The target was proteasome assembly chaperone 3 from Nitrososphaerota; the sequence used may cover just one domain. Its site was mostly helical, mixing hydrophobic and charged side chains, with loops and a little strand alongside.

Target sequence: MNSPDGFFQKTVNLESRNFFLQIQKFENGYFISVTEGSKKIGSIVASLATGPTPITTTVIPARTDSLFLKLVAERISTRMRGIALVSVFVQKELETDTAKALMSEIMEMIENE

Starting nanobody (VHH): QVQLVESGGGLVQAGGSLRLSCAASGSDLDFYVMGWYRQAPGKQRELVAAILTASTIKYADSVKGRFTISRGNAKNTVYLQMNSLSVEDTAVYYCAAERVPKYNFDDPGVGVDYWGQGTQVTVSS

The two are predicted to dock like this:
Amino acid sequence: MNSPDGFFQKTVNLESRNFFLQIQKFENGYFISVTEGSKKIGSIVASLATGPTPITTTVIPARTDSLFLKLVAERISTRMRGIALVSVFVQKELETDTAKALMSEIMEMIENE
Amino acid sequence: QVQLVESGGGLVQAGGSLRLSCAASGSDLDFYVMGWYRQAPGKQRELVAAILTASTIKYADSVKGRFTISRGNAKNTVYLQMNSLSVEDTAVYYCAAERVPKYNFDDPGVGVDYWGQGTQVTVSS
């Protein structure tokens, strides 16, 4: 599966909810977008893991789901020893099982590049 | 189902150090905020420290600079290094787990999903 320009996208159905995943690869990291319903920029977290301890920062806060964003961003930055920027726009808060499944889908897309 | 087993408690002199360990078993442990809570006799259980990742950690004000929480590479072991102990640190210490995303750093412990049995820490003067 080749992705010219390092761009990947996928629609996933989880627990009767549809999420649109978009991932742009860069030489030093990834931009990741998860949207539900509308393609909007949502809450944003950035993570940098080029040193011994990753630095993870909320750029645009969310009422919910901020820990999911931090977990995703930090896992990706740590794996790549680089930068991850993650935006999530969802219509309602994520249940733990849905968040886990989204993480697995994102990691699978990255690992299969 | 997550199970939590604490170890490392005991008697220690004031000014001393102690390291607590919490062995967790279960699936999907990296989707849990892990924490240490303590309860002194006649007092309410209070947060000591919580960790999701190496960059996402919270400490109670009373322990900042003295205690360090850490989490093993496999995410199934949580440690609490306690330095410069005083008599006021005497309590039963509990390991706890709360699922992401519902954990709230502003109101920790309200929705804890699993508790350990506790380990006694006694600091003598």

All structures and binding effects described here came from prediction, and none was measured. Residues are numbered sequentially along each chain, not by an antibody scheme.

In the starting model, CDR1 lay against target L71, R75, A99, K100 and M103, CDR2 against target T56, L67 and E74, and CDR3 against target L67, F68 and T96. Each trial mutated the parent, meaning the best design so far, and its mutations were carried forward only if the variant outranked that parent.

## Trial 1: A54→L/P101→V

Binder A54 in CDR2 only grazed target T53, P54 and E74, and P101 in CDR3 only grazed target D65, L94 and T96. With A54→L/P101→V, predicted binding went up sharply, and the variant became the parent.

L54 packed against target P54 and made a backbone hydrogen bond to E74, while V101 rested on target E95 and T96. Binder K102 also gained a salt bridge to target E93. Both aliphatic side chains probably filled loosely packed spots, though their contributions could not be separated.

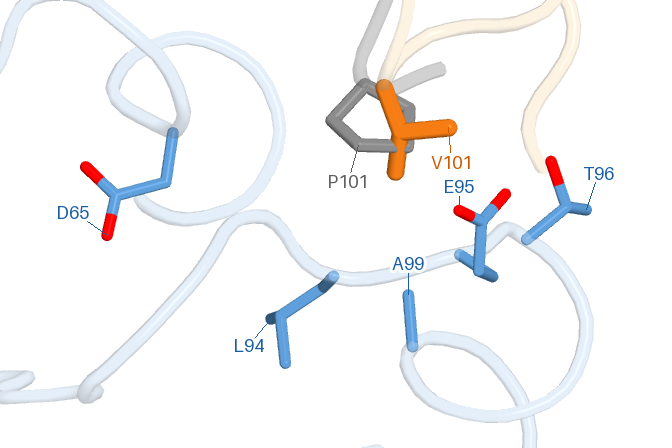
P101→V near target D65, L94, E95, T96 and A99, with the old side chain gray, the new one orange and target residues blue. Dashes in these pictures mark polar contacts in a single prediction; the discussion ignores those that don't recur across predictions.

## Trial 2: S55→R/V101→I

Binder S55 touched target P54 and hydrogen-bonded to E74, and V101 lay on target E95 and T96. The binder with S55→R/V101→I was predicted to be a far weaker hit than the parent. It could not be placed reliably, so its contacts were unknown. Arginine may have been too long to replace serine's close hydrogen bonds, despite a charge complementary to E74.

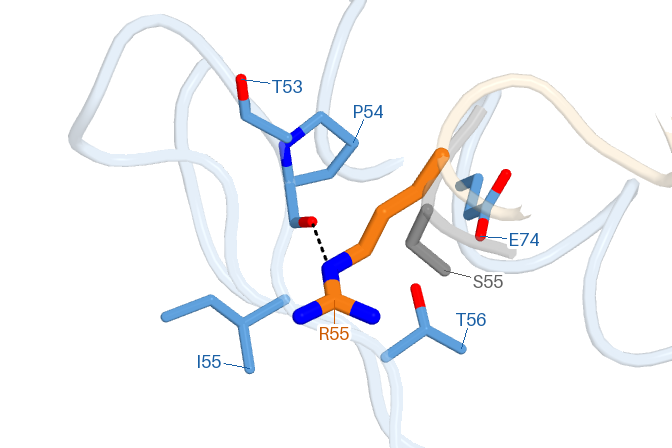
S55→R beside target T53, P54, T56 and E74.

## Trial 3: F31→Y/T56→V

Binder F31 in CDR1 sat among target F68, L71, A99, K100 and M103, while binder T56 brushed target K70. The predicted effect of F31→Y/T56→V was to reduce target engagement relative to the parent. Y31 kept L71, K100 and M103 but lost F68 and A99, and the salt bridge from binder K102 disappeared. The added hydroxyl probably fitted poorly into this largely nonpolar patch.

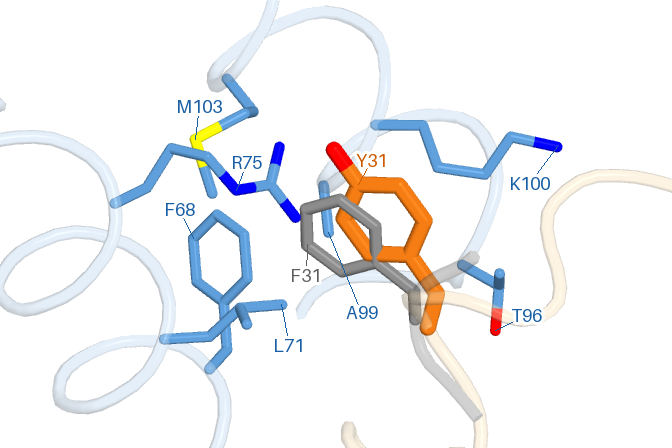
F31→Y among target F68, L71, A99, K100 and M103.

## Trial 4: D30→Q/L54→N

Binder D30 formed a salt bridge with target R75, and L54 contacted target P54 and E74. With D30→Q/L54→N, computed binding went down steeply, and no dependable pose emerged. Removing a charge pair and a hydrophobic side chain together plausibly loosened both CDR1 and CDR2.

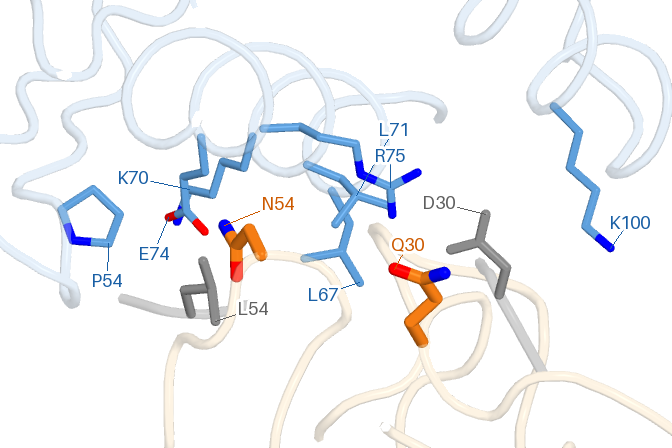
D30→Q/L54→N laid onto the parent's pose, near target P54, L71, E74 and R75.

## Trial 5: D28→Q/R99→N

Binder D28 had only marginal contact with target K100, as did binder R99 with target T96. The D28→Q/R99→N variant was a weaker predicted hit than the parent. N99 packed against T96 and hydrogen-bonded to it, but Q28 found no lasting partner. Binder F31 lost target F68 and A99, and binder V100 also lost F68, which may have outweighed the new bond.

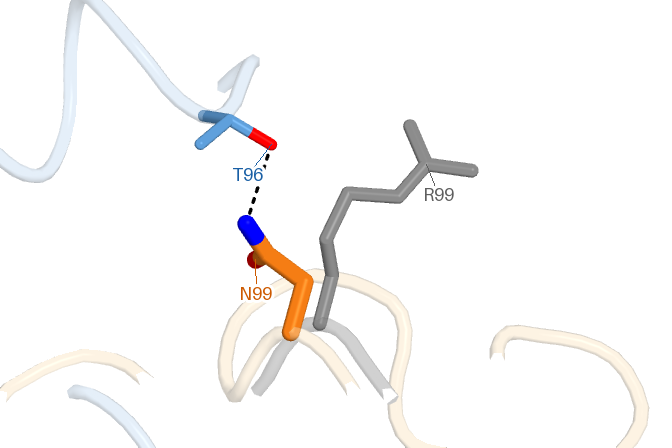
R99→N beside target T96.

## Trial 6: R99→E/D107→N

Binder R99 grazed target T96, and D107, also in CDR3, had no consistent target contact. Modelled target engagement improved with R99→E/D107→N, and this variant became the parent.

E99 hydrogen-bonded to T96, while N107 still had no steady partner. In CDR1, S27 gained a backbone hydrogen bond to target K100 and D28 a salt bridge to target R75. Binder L54 added packing against target E74, although binder K102 lost its salt bridge. Since N99 had also bonded to T96, that bond alone seemed an incomplete explanation. A negative charge may have better suited the helix bearing target K100, but neither mutation was tested alone.

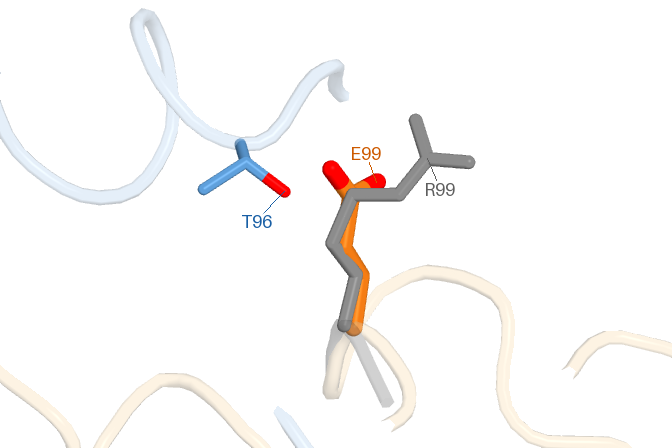
R99→E beside target T96.

## Trial 7: L54→E/Y103→F

Binder L54 lay against target P54 and E74, and Y103 against target L67. Predicted binding fell a long way with L54→E/Y103→F. F103 kept the L67 contact, but E54 only skimmed the surface. The new CDR1 links from S27 and D28 were lost too. The likeliest cost was replacing leucine's packing with a carboxylate beside the acidic E74.

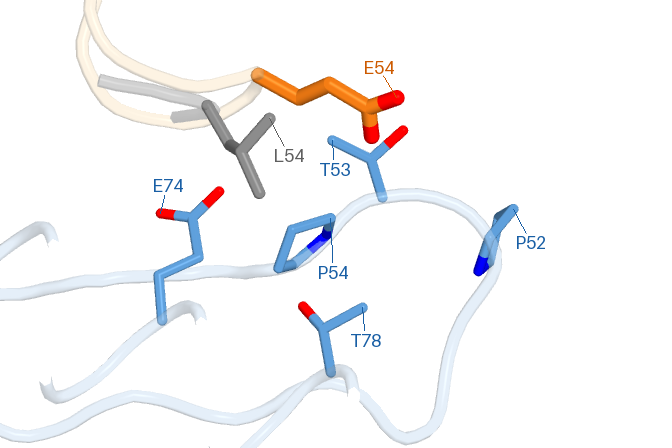
L54→E near target P52, T53, P54, E74 and T78.

## Trial 8: T53→Y/L54→H

Binder T53 touched target L67 and K70 and hydrogen-bonded to E74, while its neighbor L54 covered target P54 and E74. The binder with T53→Y/L54→H was modelled as a much weaker hit than the parent. Y53 leaned on target L71 and E74 without the hydrogen bond, H54 made little contact, and the binder's S27 and D28 links disappeared. Two rings were probably too bulky for CDR2 to seat as before.

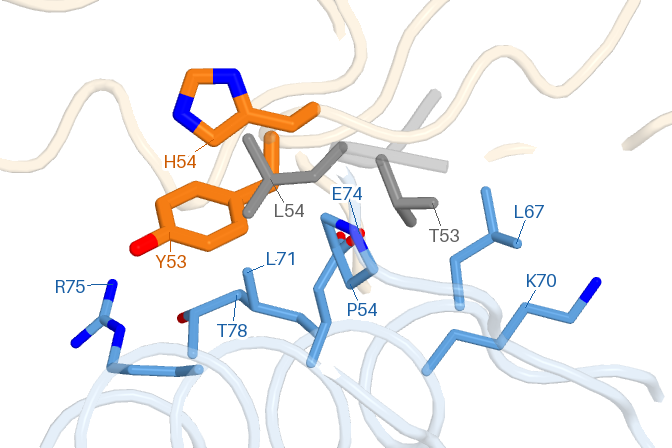
T53→Y/L54→H near target P54, L67, K70, L71 and E74.

## Trial 9: D30→E/V101→I

Binder D30 paired with target R75, and V101 rested on target L94 and E95 in this parent. D30→E/V101→I, which added one carbon to each side chain, reduced predicted target engagement. E30 kept the salt bridge, and I101 moved onto target F68, T96 and A99, but the binder's S27 and D28 links were lost. Even these conservative extensions may have nudged the loops out of place.

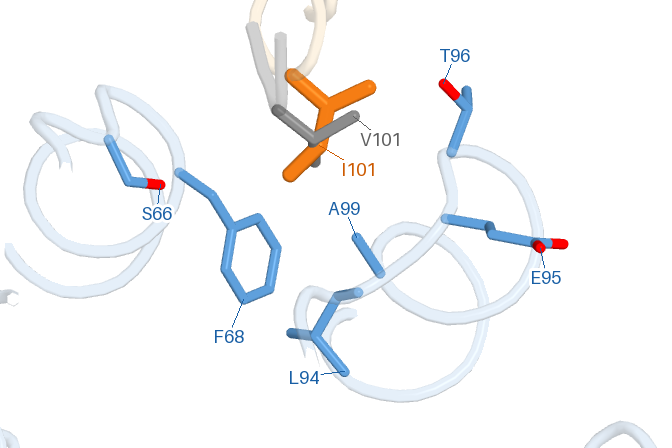
V101→I among target F68, L94, E95, T96 and A99.

## Trial 10: D30→E/S55→F

Binder D30 was salt-bridged to target R75, and S55 touched target P54 while hydrogen-bonding to E74. With D30→E/S55→F, expected binding went down. E30 again held R75, and F55 spread across target T53, P54, E74 and T78. Serine's hydrogen bond was gone, along with the binder's S27 and D28 links and L54's packing on target P54. The ring's broader contact apparently did not make up for these losses.

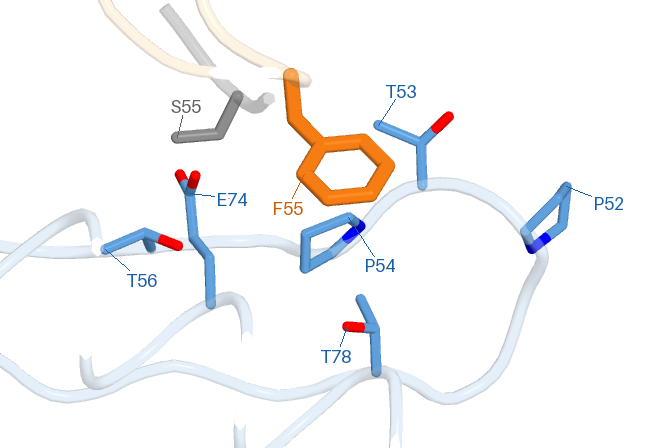
S55→F near target T53, P54, E74 and T78.

## Trial 11: L54→E/V101→F

Binder L54 packed against target P54 and E74, and V101 against target L94 and E95. The L54→E/V101→F variant was a far weaker computed hit than the parent. E54 still touched P54 but brought its negative charge close to E74, suggesting repulsion. Like isoleucine before it, F101 settled on target F68, T96 and A99, and the binder's S27 and D28 links were again absent.

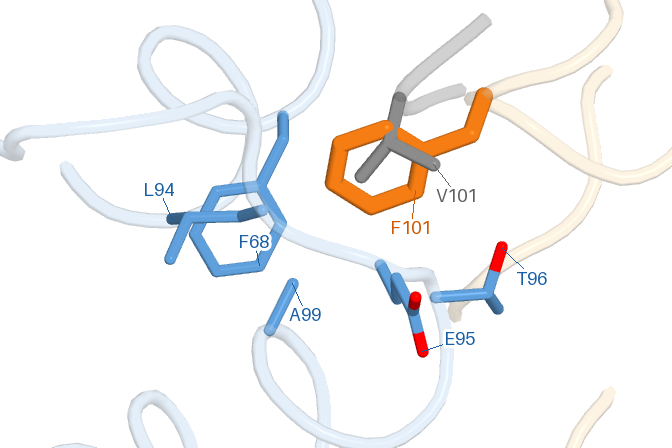
V101→F among target F68, L94, E95, T96 and A99.

## Trial 12: L54→N/E99→H

Binder L54 sat on target P54 and E74, and E99 hydrogen-bonded to target T96. The predicted effect of L54→N/E99→H was greatly reduced target engagement. The pose was too uncertain for contacts to explain the result. Both variants carrying N54 had behaved this way, consistent with a need for a nonpolar side chain there, though losing the charge of E99 may also have mattered.

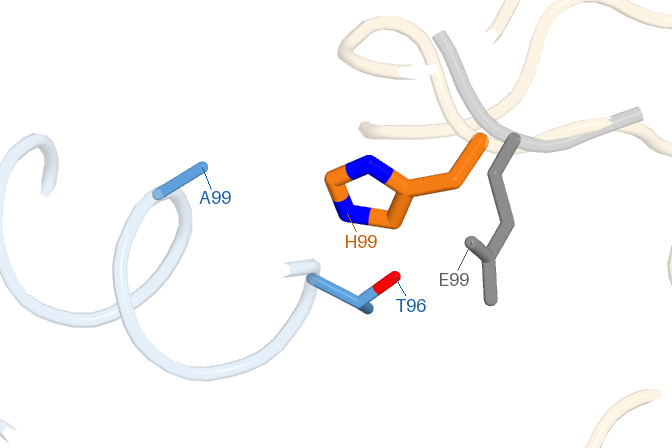
E99→H beside target T96 and A99.

## Trial 13: F31→Q/T56→D

Binder F31 filled the patch formed by target F68, L71, A99, K100 and M103, while binder T56 scarcely reached target K70. Modelled binding dropped sharply with F31→Q/T56→D. D56 and binder E99 gained salt bridges to target K70 and K100, respectively. However, Q31 made only glancing contacts, binder D30 lost target R75, and binder V100 lost target F68. Surface charge pairs, which compete with water, probably could not replace the burial of an aromatic ring.

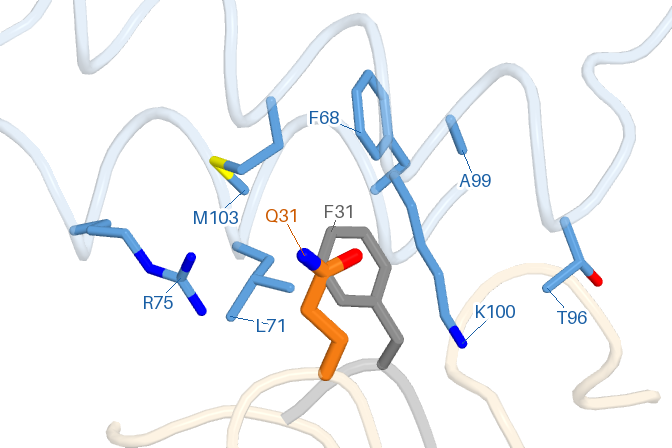
F31→Q among target F68, L71, R75, A99, K100 and M103.

## Trial 14: T53→F/V100→L

Binder T53 lay against target L67 and K70 and hydrogen-bonded to E74, while V100 covered target L67 and F68. The binder with T53→F/V100→L was predicted to be a much weaker hit than the parent, and it had no trustworthy pose. Phenylalanine lacked threonine's hydroxyl, and enlarging two side chains around L67 may also have caused crowding.

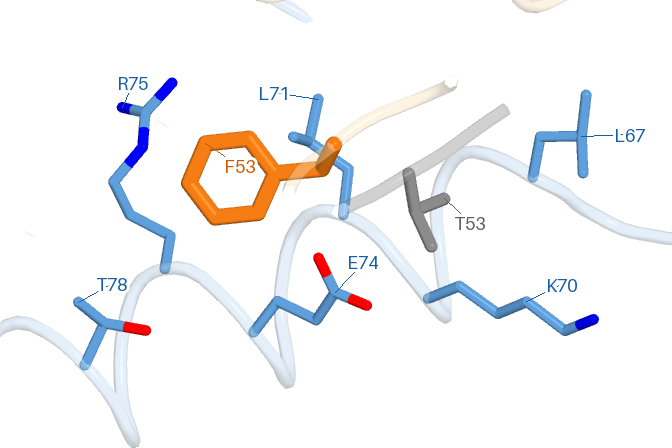
T53→F near target L67, K70, L71 and E74.

## Trial 15: K58→D/V101→R

Binder K58 in CDR2 had no stable target contact, and V101 rested on target L94 and E95. Computed target engagement was heavily reduced by K58→D/V101→R. R101 formed a salt bridge with target E93 and touched T96, while D58 found no partner. The pose shifted, and the binder lost its S27 and D28 links and S55's packing on target P54. Accommodating the long arginine may have displaced the nanobody, though the charge reversal at 58 could have contributed.

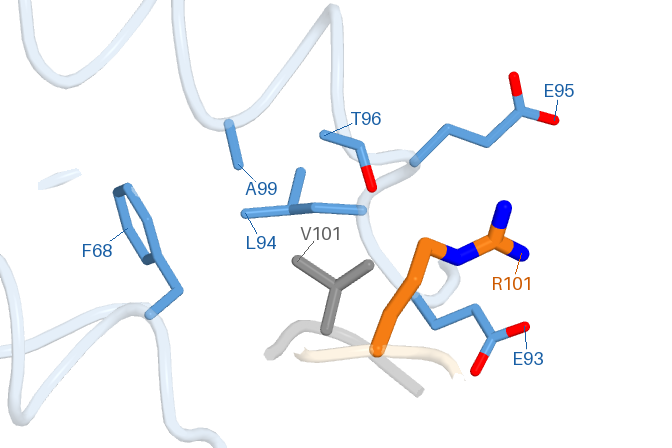
V101→R near target E93, L94, E95 and T96.

## Trial 16: E99→R/V100→W

Binder E99 hydrogen-bonded to target T96, and V100 sat against target L67 and F68. With E99→R/V100→W, predicted binding went down steeply. R99 touched T96 without a hydrogen bond, and W100 kept valine's partners while adding target A99. The binder's S27 and D28 links and S55's packing were lost. The large indole may have pushed the other loops aside, and the restored positive charge may have been unfavorable near target K100.

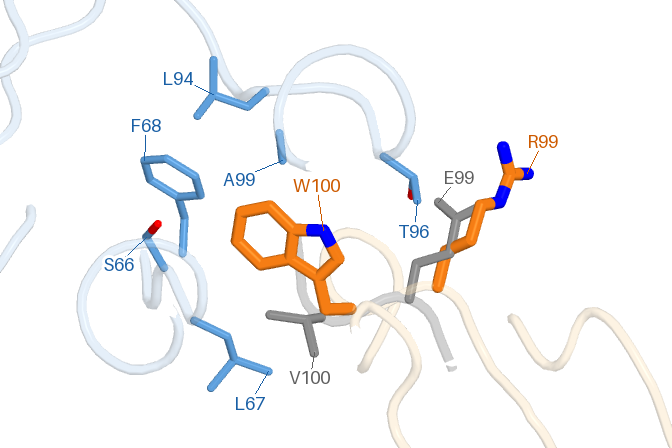
E99→R/V100→W near target L67, F68, T96 and A99.

## The resulting design

The best design came from trial 6 and carried A54→L/R99→E/P101→V/D107→N. Its predicted binding was far better than that of the starting nanobody, and its interface was modelled with moderate confidence.

Final sequence: QVQLVESGGGLVQAGGSLRLSCAASGSDLDFYVMGWYRQAPGKQRELVAAILTLSTIKYADSVKGRFTISRGNAKNTVYLQMNSLSVEDTAVYYCAAEEVVKYNFDNPGVGVDYWGQGTQVTVSS

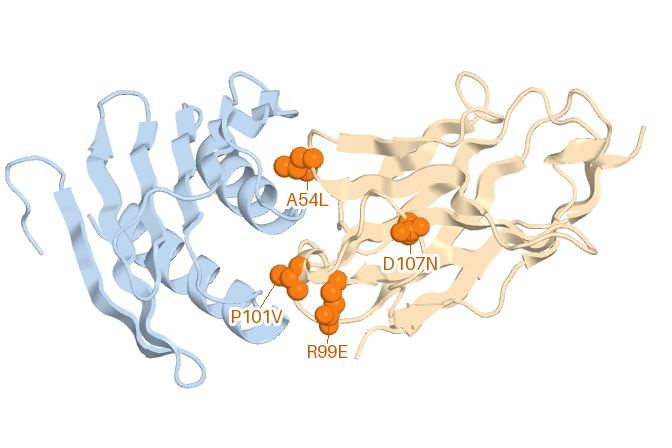
The final complex, with the target pale blue, the binder pale orange and side chains that differ from the start as orange spheres.

## What the predictions favored

Because mutations came in pairs, these preferences for single positions were inferences. In CDR1, the predictions favored phenylalanine at 31 for the hydrophobic patch around target F68, L71 and M103, with aspartates at 28 and 30 facing target R75. In CDR2, they favored small hydroxyl side chains at 53 and 55 to hydrogen-bond with target E74, and leucine between them to cover target P54. In CDR3, they favored glutamate at 99 beside target T96, and compact valines at 100, on target L67 and F68, and at 101, on target L94 and E95. Binder L52, Y103 and F105 completed the packing around target L67, although L52 and F105 were never varied.

The predictions argued against polar or acidic residues at binder position 54, added polarity at 31, and larger side chains at 30, 53, 55, 100 or 101. Extra contacts at one position often came with losses elsewhere, especially in CDR1, so the favored side chains were those that fitted their own patch while leaving all three loops seated.